# Editing a nanobody against a bacterial DUF4180 protein

The target is a bacterial DUF4180 domain-containing protein, and the sequence used here may cover just one domain.

Target sequence: MNITVNEKDGSRVAVISSDSLIIKNVDDALDLLADVHYNHGCDKMLVRKENIVEDFFELSTRLAGEILQKYTNYQMAIAIVGEFGSYNSKSLNDFIYECNQGKKIVFRSTEEEALEALHSID

The site is a mostly helical surface that mixes acidic, polar and hydrophobic side chains. The binder is a 118-residue nanobody, whose three variable loops (CDR1 to CDR3) sit on a conserved framework.

Starting nanobody: EVQLVESGGGLVQPGRSLTLSCAASGFTISDYSMGWYRQAPGKQRELVAAIKGSSTNYADSVKGRFTISRDNAKNSIYLQMNSLRPEDTALYYCAAHKVGDGRLYDYWGQGTQVTVSS

Backbone model:
Amino acid sequence: MNITVNEKDGSRVAVISSDSLIIKNVDDALDLLADVHYNHGCDKMLVRKENIVEDFFELSTRLAGEILQKYTNYQMAIAIVGEFGSYNSKSLNDFIYECNQGKKIVFRSTEEEALEALHSID
Amino acid sequence: EVQLVESGGGLVQPGRSLTLSCAASGFTISDYSMGWYRQAPGKQRELVAAIKGSSTNYADSVKGRFTISRDNAKNSIYLQMNSLRPEDTALYYCAAHKVGDGRLYDYWGQGTQVTVSS
Repeated sequence: MNITVNEKDGSRVAVISSDSLIIKNVDDALDLLADVHYNHGCDKMLVRKENIVEDFFELSTRLAGEILQKYTNYQMAIAIVGEFGSYNSKSLNDFIYECNQGKKIVFRSTEEEALEALHSID
Repeated sequence: EVQLVESGGGLVQPGRSLTLSCAASGFTISDYSMGWYRQAPGKQRELVAAIKGSSTNYADSVKGRFTISRDNAKNSIYLQMNSLRPEDTALYYCAAHKVGDGRLYDYWGQGTQVTVSS
């Protein structure tokens, strides 16, 4: 796992890069949050869909709800980059739509769009 | 009771050195990620240096001047600060964090003041 910092006008986004799964459960998500915050000085992160366990995108597992609630509680903004239409899930599509109405939890198709969204947070 | 107690701060002239110490009690530092943070008046707290196992990370503004170290036998971490500058003036905090069982545990010291002025 490699973490680089993208900085724009004082806004700092931790960009997460890996060939493997990073977020497999709640503790993994909190380990990443802590690394981003304490070791990189960031309160915003960009993660790719392929680095997150598929159970996250199955809402009935409650994994997405629990992880994203923890991130909200610890004031960590997150953008998830990837394609989400292939799941053919109305509940996931509705969840993504609702998240994307706000600023702190966003789903985008490209890294550029995700960085733009994260850097727009005050 | 968990405690982190910083010491070694003071008033020093630019270009001089200080060593900060952080003694931990109530937990074993080898099980935690540890770090030094600083906050100047009117500014946000920022990372200075972090240590987890054998890995270290430094803020760009202090690379080459500051060194974090760990002594597990004394349950303490240190910050060697060389070539001090006025912009290093801040309250310096020691912190520890660990994740387990769906929780983030973090502890903070009360801080030690470093003032760099001629």

Numbering runs sequentially along each chain and follows no antibody scheme. All structures and binding outcomes here are computed rather than measured.

At the start, the binder's CDR3 lies against target Asp27, Leu30, Asp31, Tyr38, Lys70 and Tyr74, while its framework and CDR2 gather around target Tyr38 and Asn39. Each trial makes one edit to the template, meaning the best binder so far.

## Trial 1: Leu104 to Phe

Changing Leu104 to Phe in CDR3 makes predicted binding far weaker. Leucine rests against target Tyr38 and Tyr74, whereas the variant cannot be placed reliably on the target. The rigid ring may be too bulky here. Leucine stays.

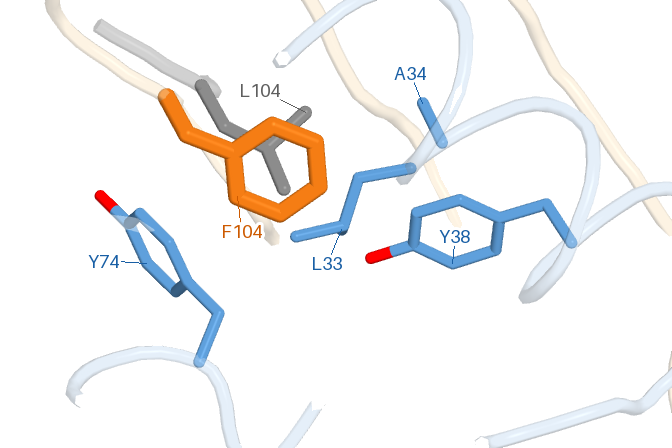
Leu104 to Phe, with the old side chain in gray, the new in orange, and target Leu33, Ala34, Tyr38 and Tyr74 in blue. Only one of the repeated predictions is pictured each time, with dashes for its possible hydrogen bonds; the description keeps to bonds found in a majority of the models.

## Trial 2: His97 to Tyr

With His97 to Tyr in CDR3, predicted binding is stronger. Histidine touches only target Tyr38. Tyrosine keeps that contact, reaches target Ala34 and Asn39, and hydrogen-bonds to Asn39. Elsewhere, binder Leu47 meets target His40, and binder Lys52 forms a salt bridge with target Asp35. A ring with a polar tip seems to suit this partly polar stretch of helix. Tyr97 enters the template.

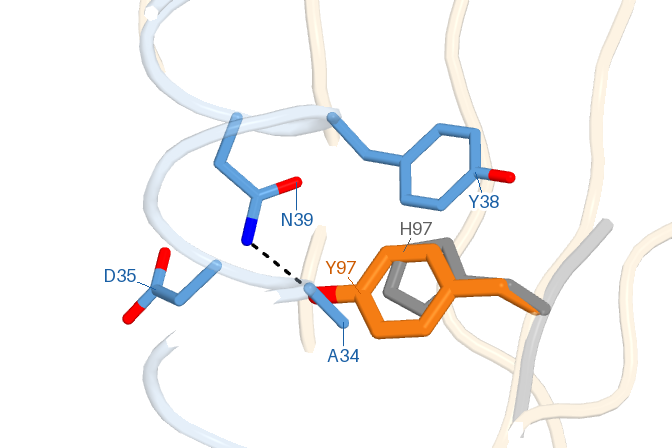
His97 to Tyr beside target Ala34, Asp35, Tyr38 and Asn39.

## Trial 3: Tyr97 to Ser

Tyr97 to Ser gives much weaker predicted binding. Serine touches target Tyr38 but appears too short to reach Ala34 and Asn39. The Lys52 salt bridge also goes, as does a backbone hydrogen bond from binder Asp101 to target Asp27. The template keeps tyrosine.

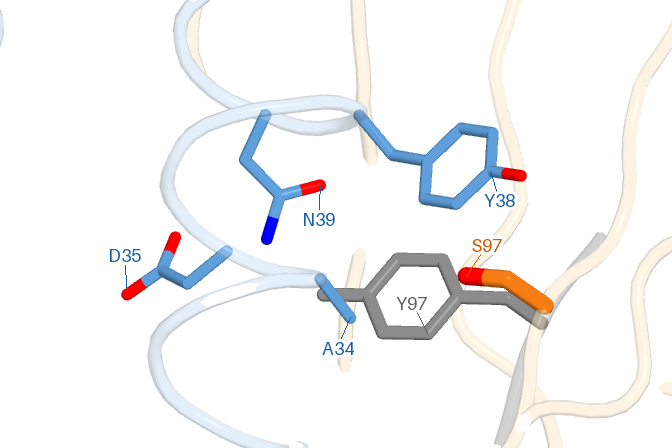
Tyr97 to Ser near target Ala34, Tyr38 and Asn39.

## Trial 4: Gly102 to Met

Predicted binding is about the same after Gly102 to Met in CDR3. Both residues hydrogen-bond through their backbone to target Asp27 and Lys70, and methionine adds a contact with target Val26. The backbone probably does the useful work here. Glycine is retained.

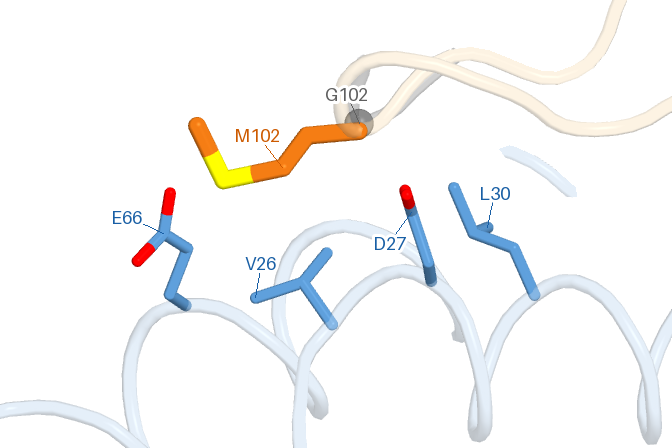
Gly102 to Met with target Val26, Asp27, Leu30 and Glu66.

## Trial 5: Asn57 to Gln

Asn57 to Gln in CDR2 leaves predicted binding essentially unchanged. Asparagine hydrogen-bonds to the backbone of target Asn39, which the longer glutamine only grazes. Binder Leu47, Ala50 and Lys52 also lose their links to target His40, Asn39 and Asp35, respectively. The contacts do not explain why this costs so little. Asparagine stays.

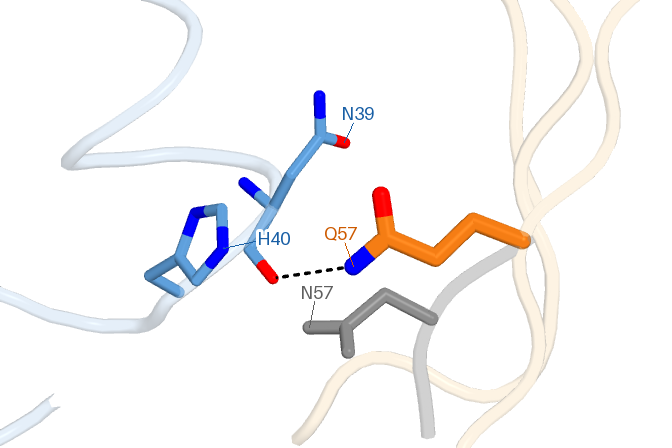
Asn57 to Gln next to target Asn39 and His40.

## Trial 6: Tyr97 to Met

Changing Tyr97 to Met weakens predicted binding. Methionine still lies against target Tyr38 but gives up Ala34 and Asn39, and the binder's Lys52 salt bridge is lost. A flexible nonpolar chain apparently cannot stand in for the ring and its hydroxyl, and the edit is dropped.

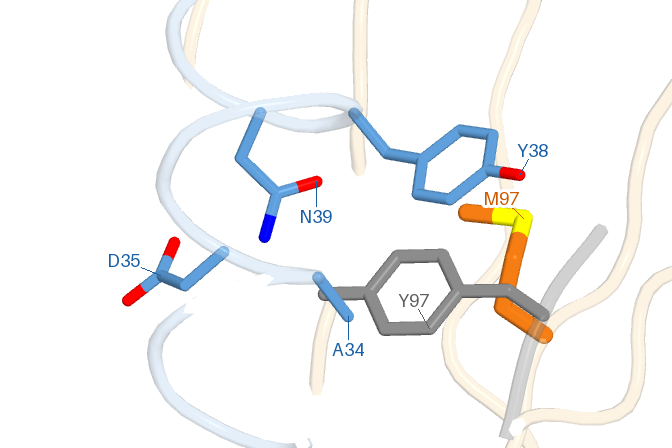
Tyr97 to Met beside target Ala34, Tyr38 and Asn39.

## Trial 7: Asp106 to Leu

Asp106 to Leu in CDR3 makes predicted binding stronger. Aspartate both touches and hydrogen-bonds to target Tyr38, while leucine keeps only the packing. Binder Lys52 gains a salt bridge to target Asp31.

Why might giving up a hydrogen bond help? Burying a charge is costly, especially near an acidic surface, so a hydrocarbon may be the better neighbor for the ring. Leu106 is carried forward.

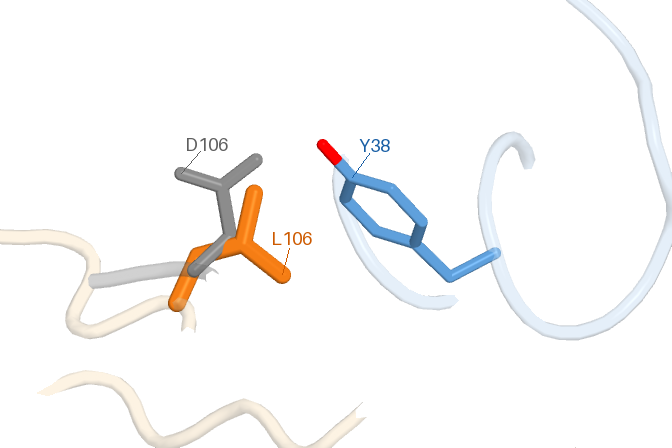
Asp106 to Leu against target Tyr38.

## Trial 8: Lys52 to His

Predicted binding is far weaker with Lys52 to His in CDR2. Lysine forms salt bridges with target Asp31 and Asp35, whereas histidine merely brushes target Asn39. Being shorter and mostly neutral, histidine is probably a poor partner for these acids. Lysine remains.

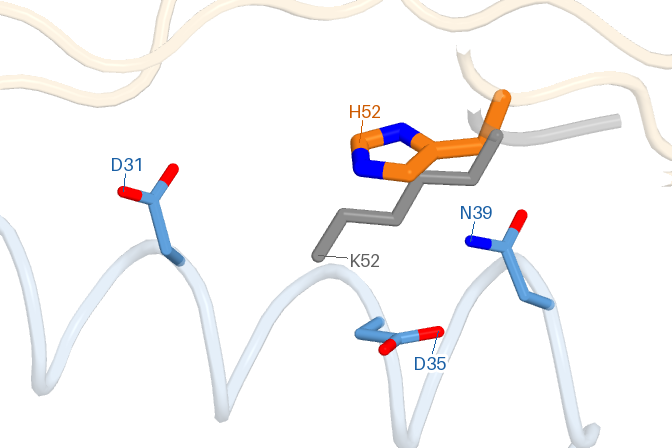
Lys52 to His near target Asp31, Asp35 and Asn39.

## Trial 9: Tyr97 to Thr

Tyr97 to Thr sharply weakens predicted binding. In this template, tyrosine hydrogen-bonds to the backbone of target Asp35 as well as to Asn39. Threonine touches only target Tyr38, and binder Lys52 loses its salt bridges. A new hydrogen bond from binder Ser33 to target Asn39 evidently cannot compensate, so tyrosine stays.

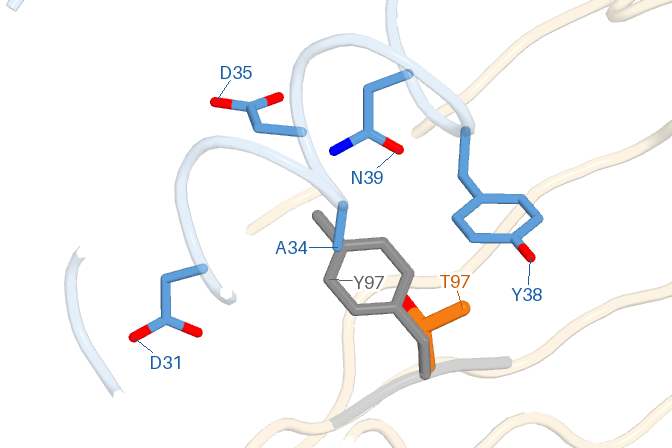
Tyr97 to Thr with target Ala34, Asp35, Tyr38 and Asn39.

## Trial 10: Asn57 to Thr

After Asn57 to Thr, predicted binding is weaker. Threonine skims target Asn39 and His40 without making asparagine's hydrogen bond. Packing is also lost between binder Leu47 and target His40, and between binder Tyr97 and target Asn39. Glutamine gives up the same hydrogen bond at no clear cost, so threonine's branched shape may contribute. The template is unchanged.

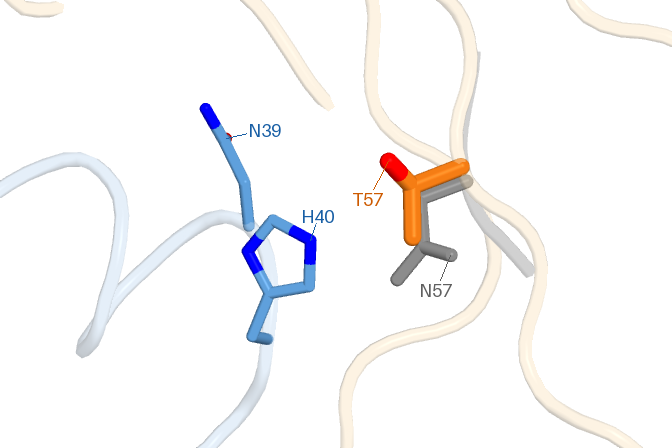
Asn57 to Thr beside target Asn39 and His40.

## Trial 11: Leu104 to Ile

Leu104 to Ile yields stronger predicted binding. In the current template, leucine touches only target Tyr74. Isoleucine reaches target Leu30 too, although binder Tyr97 loses its packing against target Asn39. The two side chains are isomers, so the gain likely comes from shape, with the branch nearer the backbone fitting this hydrophobic patch better. Ile104 joins the template.

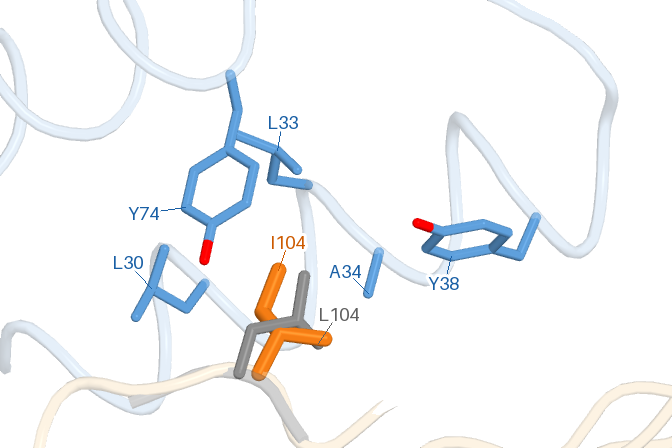
Leu104 to Ile among target Leu30, Leu33, Ala34, Tyr38 and Tyr74.

## Trial 12: Tyr97 to Leu

With Tyr97 to Leu, predicted binding is much weaker. Leucine keeps contact with target Ala34 but loses Tyr38 and tyrosine's hydrogen bonds. Binder Leu47 leaves target His40, and binder Lys52 no longer bridges to target Asp35. Hydrophobicity alone seems insufficient, and the edit is discarded.

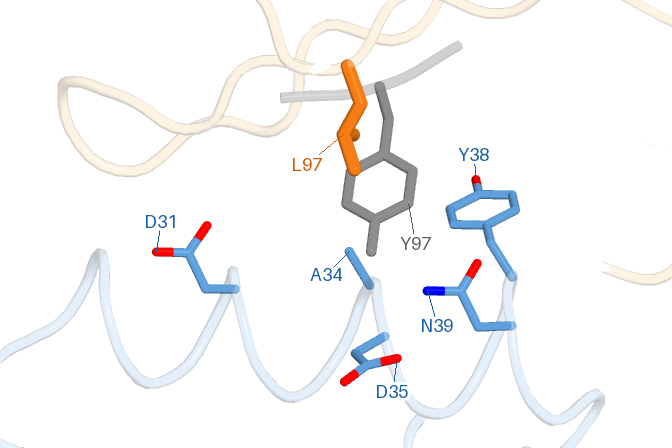
Tyr97 to Leu near target Ala34, Asp35, Tyr38 and Asn39.

## Trial 13: Lys52 to Thr

Lys52 to Thr greatly weakens predicted binding. The salt bridges to target Asp31 and Asp35 give way to a faint contact with Asn39, and binder Tyr97 loses its bond to the target Asp35 backbone. As with histidine, missing charge and reach are plausible causes. Lysine is kept.

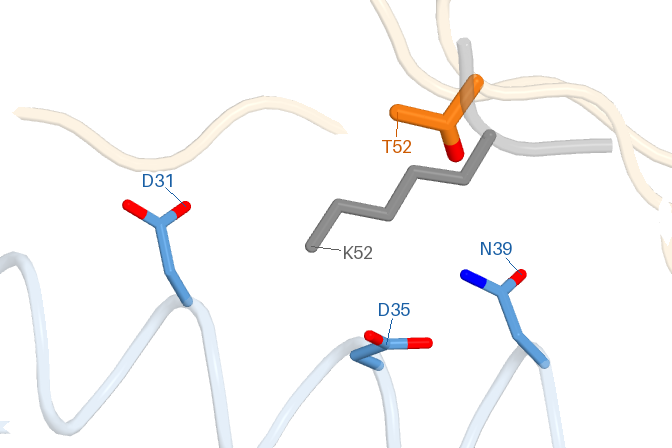
Lys52 to Thr with target Asp31, Asp35 and Asn39.

## Trial 14: Tyr97 to Ile

Predicted binding becomes far weaker with Tyr97 to Ile. Isoleucine retains target Tyr38 but neither touches Ala34 nor hydrogen-bonds to Asp35 or Asn39. Contacts elsewhere hold, which suggests that tyrosine's own interactions matter. The template stands.

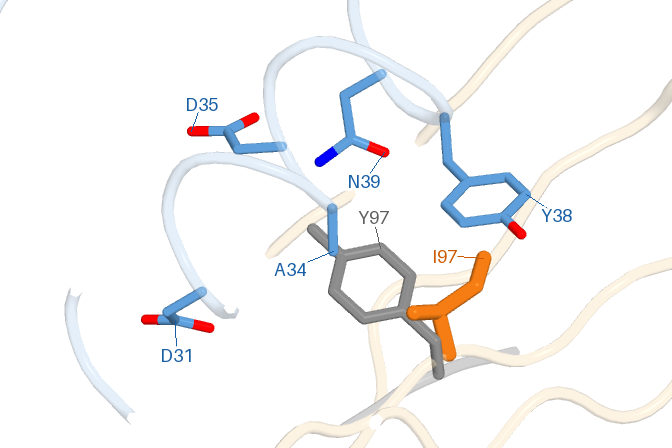
Tyr97 to Ile beside target Ala34, Asp35, Tyr38 and Asn39.

## Trial 15: Tyr97 to Trp

Tyr97 to Trp leads to much weaker predicted binding. Of tyrosine's partners, tryptophan keeps only target Tyr38. Binder Leu47 also loses target Asn39, and binder Lys52 its bridge to target Asp31. The larger ring, lacking a hydroxyl, apparently cannot reproduce tyrosine's fit, so it is not adopted.

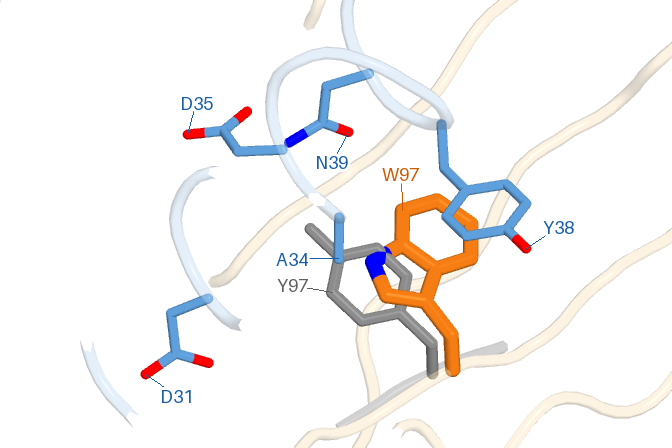
Tyr97 to Trp among target Asp31, Ala34, Asp35, Tyr38 and Asn39.

## Trial 16: Ile104 to Thr

Changing Ile104 to Thr makes predicted binding far weaker. Isoleucine sits against target Leu30 and Tyr74, but the variant gives no dependable complex to compare. Threonine branches similarly yet is smaller and polar, which probably suits this patch poorly. Isoleucine stays.

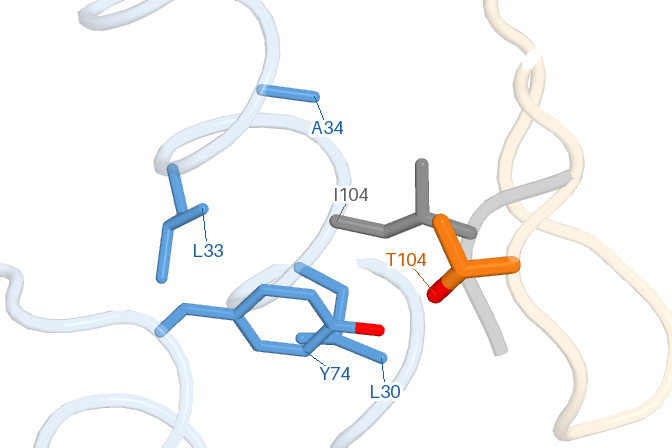
Ile104 to Thr, overlaid on the template's pose, with target Leu30, Leu33, Ala34 and Tyr74.

## Trial 17: Tyr97 to Asn

Tyr97 to Asn results in weaker predicted binding. Asparagine touches only target Tyr38, and its amide seems too close to the backbone to reach tyrosine's hydrogen-bond partners. The contacts leave open why asparagine and methionine cost less than the other replacements. Tyrosine remains.

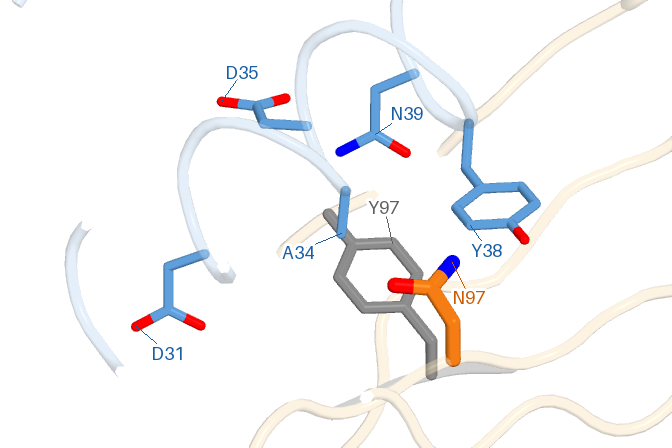
Tyr97 to Asn near target Ala34, Asp35, Tyr38 and Asn39.

## Trial 18: Lys52 to Arg

Predicted binding is much weaker after Lys52 to Arg. Arginine keeps the salt bridges to target Asp31 and Asp35, and the only loss is binder Leu47's contact with target Asn39. This hardly accounts for so large a drop, though the broader charged group may fit less well. Positive charge alone appears insufficient, and lysine stays.

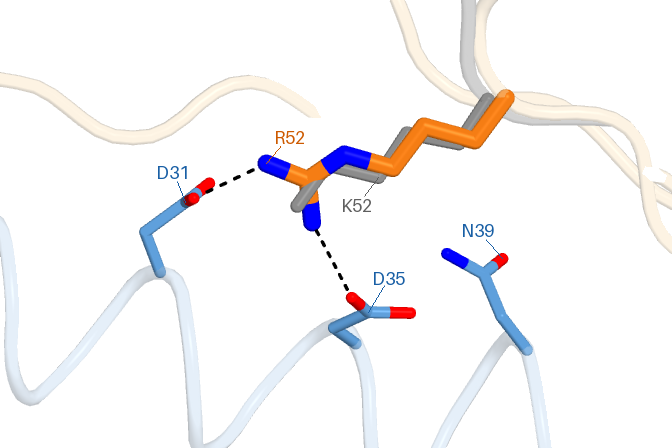
Lys52 to Arg beside target Asp31, Asp35 and Asn39.

## Trial 19: Ala50 to Leu

Ala50 to Leu in CDR2 gives far weaker predicted binding. Both side chains touch target Asn39, and new contacts appear from binder Asn57 to Asn39 and from the binder Ile104 backbone to target Tyr74. However, binder Tyr97 loses its hydrogen bonds and binder Leu47 loses target His40. The extra bulk may displace more valuable interactions than it creates. Alanine is retained.

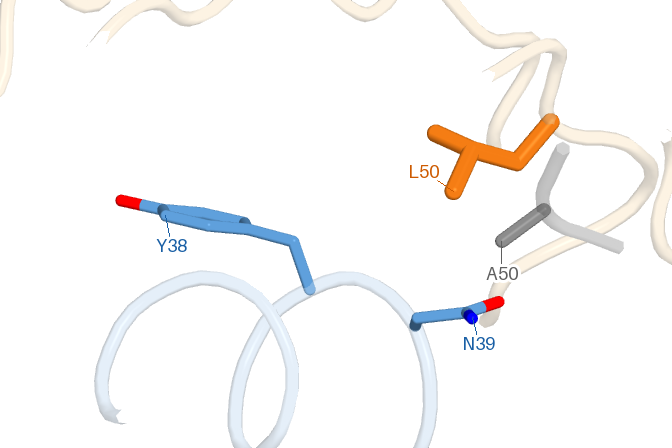
Ala50 to Leu next to target Tyr38 and Asn39.

## The resulting design

The best design combines His97 to Tyr, Asp106 to Leu and Leu104 to Ile. Its predicted binding is far stronger than that of the starting nanobody, and its interface is modeled with confidence.

Final nanobody: EVQLVESGGGLVQPGRSLTLSCAASGFTISDYSMGWYRQAPGKQRELVAAIKGSSTNYADSVKGRFTISRDNAKNSIYLQMNSLRPEDTALYYCAAYKVGDGRIYLYWGQGTQVTVSS

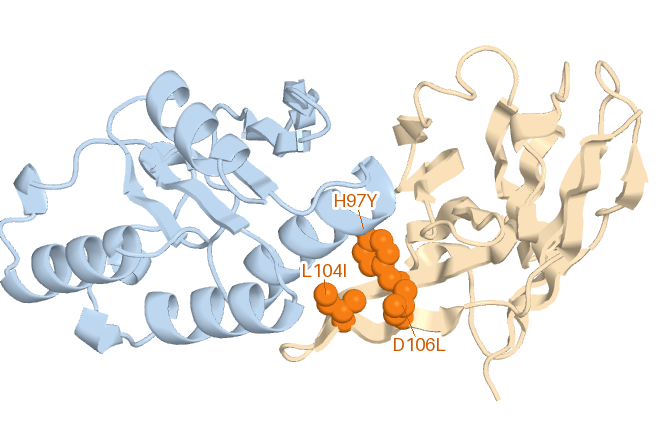
The final complex, with the target in pale blue, the binder in pale orange, and side chains that differ from the start as orange spheres.

## What this target wants from a binder

The predictions favor tyrosine at binder position 97, where it lies against target Ala34 and Tyr38 and hydrogen-bonds to Asn39 and the Asp35 backbone. They favor lysine at 52, paired with target Asp31 and Asp35. They also favor medium-sized aliphatic side chains in CDR3, with isoleucine at 104 against target Leu30 and Tyr74, and leucine over aspartate at 106 against target Tyr38.

Around target Asn39, the preference is for a small alanine at binder position 50 and an amide at 57. Position 102 appears to work through its backbone and accepts glycine or methionine.

For predicted binding, the edits to avoid are added bulk at 50, threonine at 57, phenylalanine or threonine at 104, and replacing Tyr97 or Lys52, even with relatives as close as tryptophan and arginine.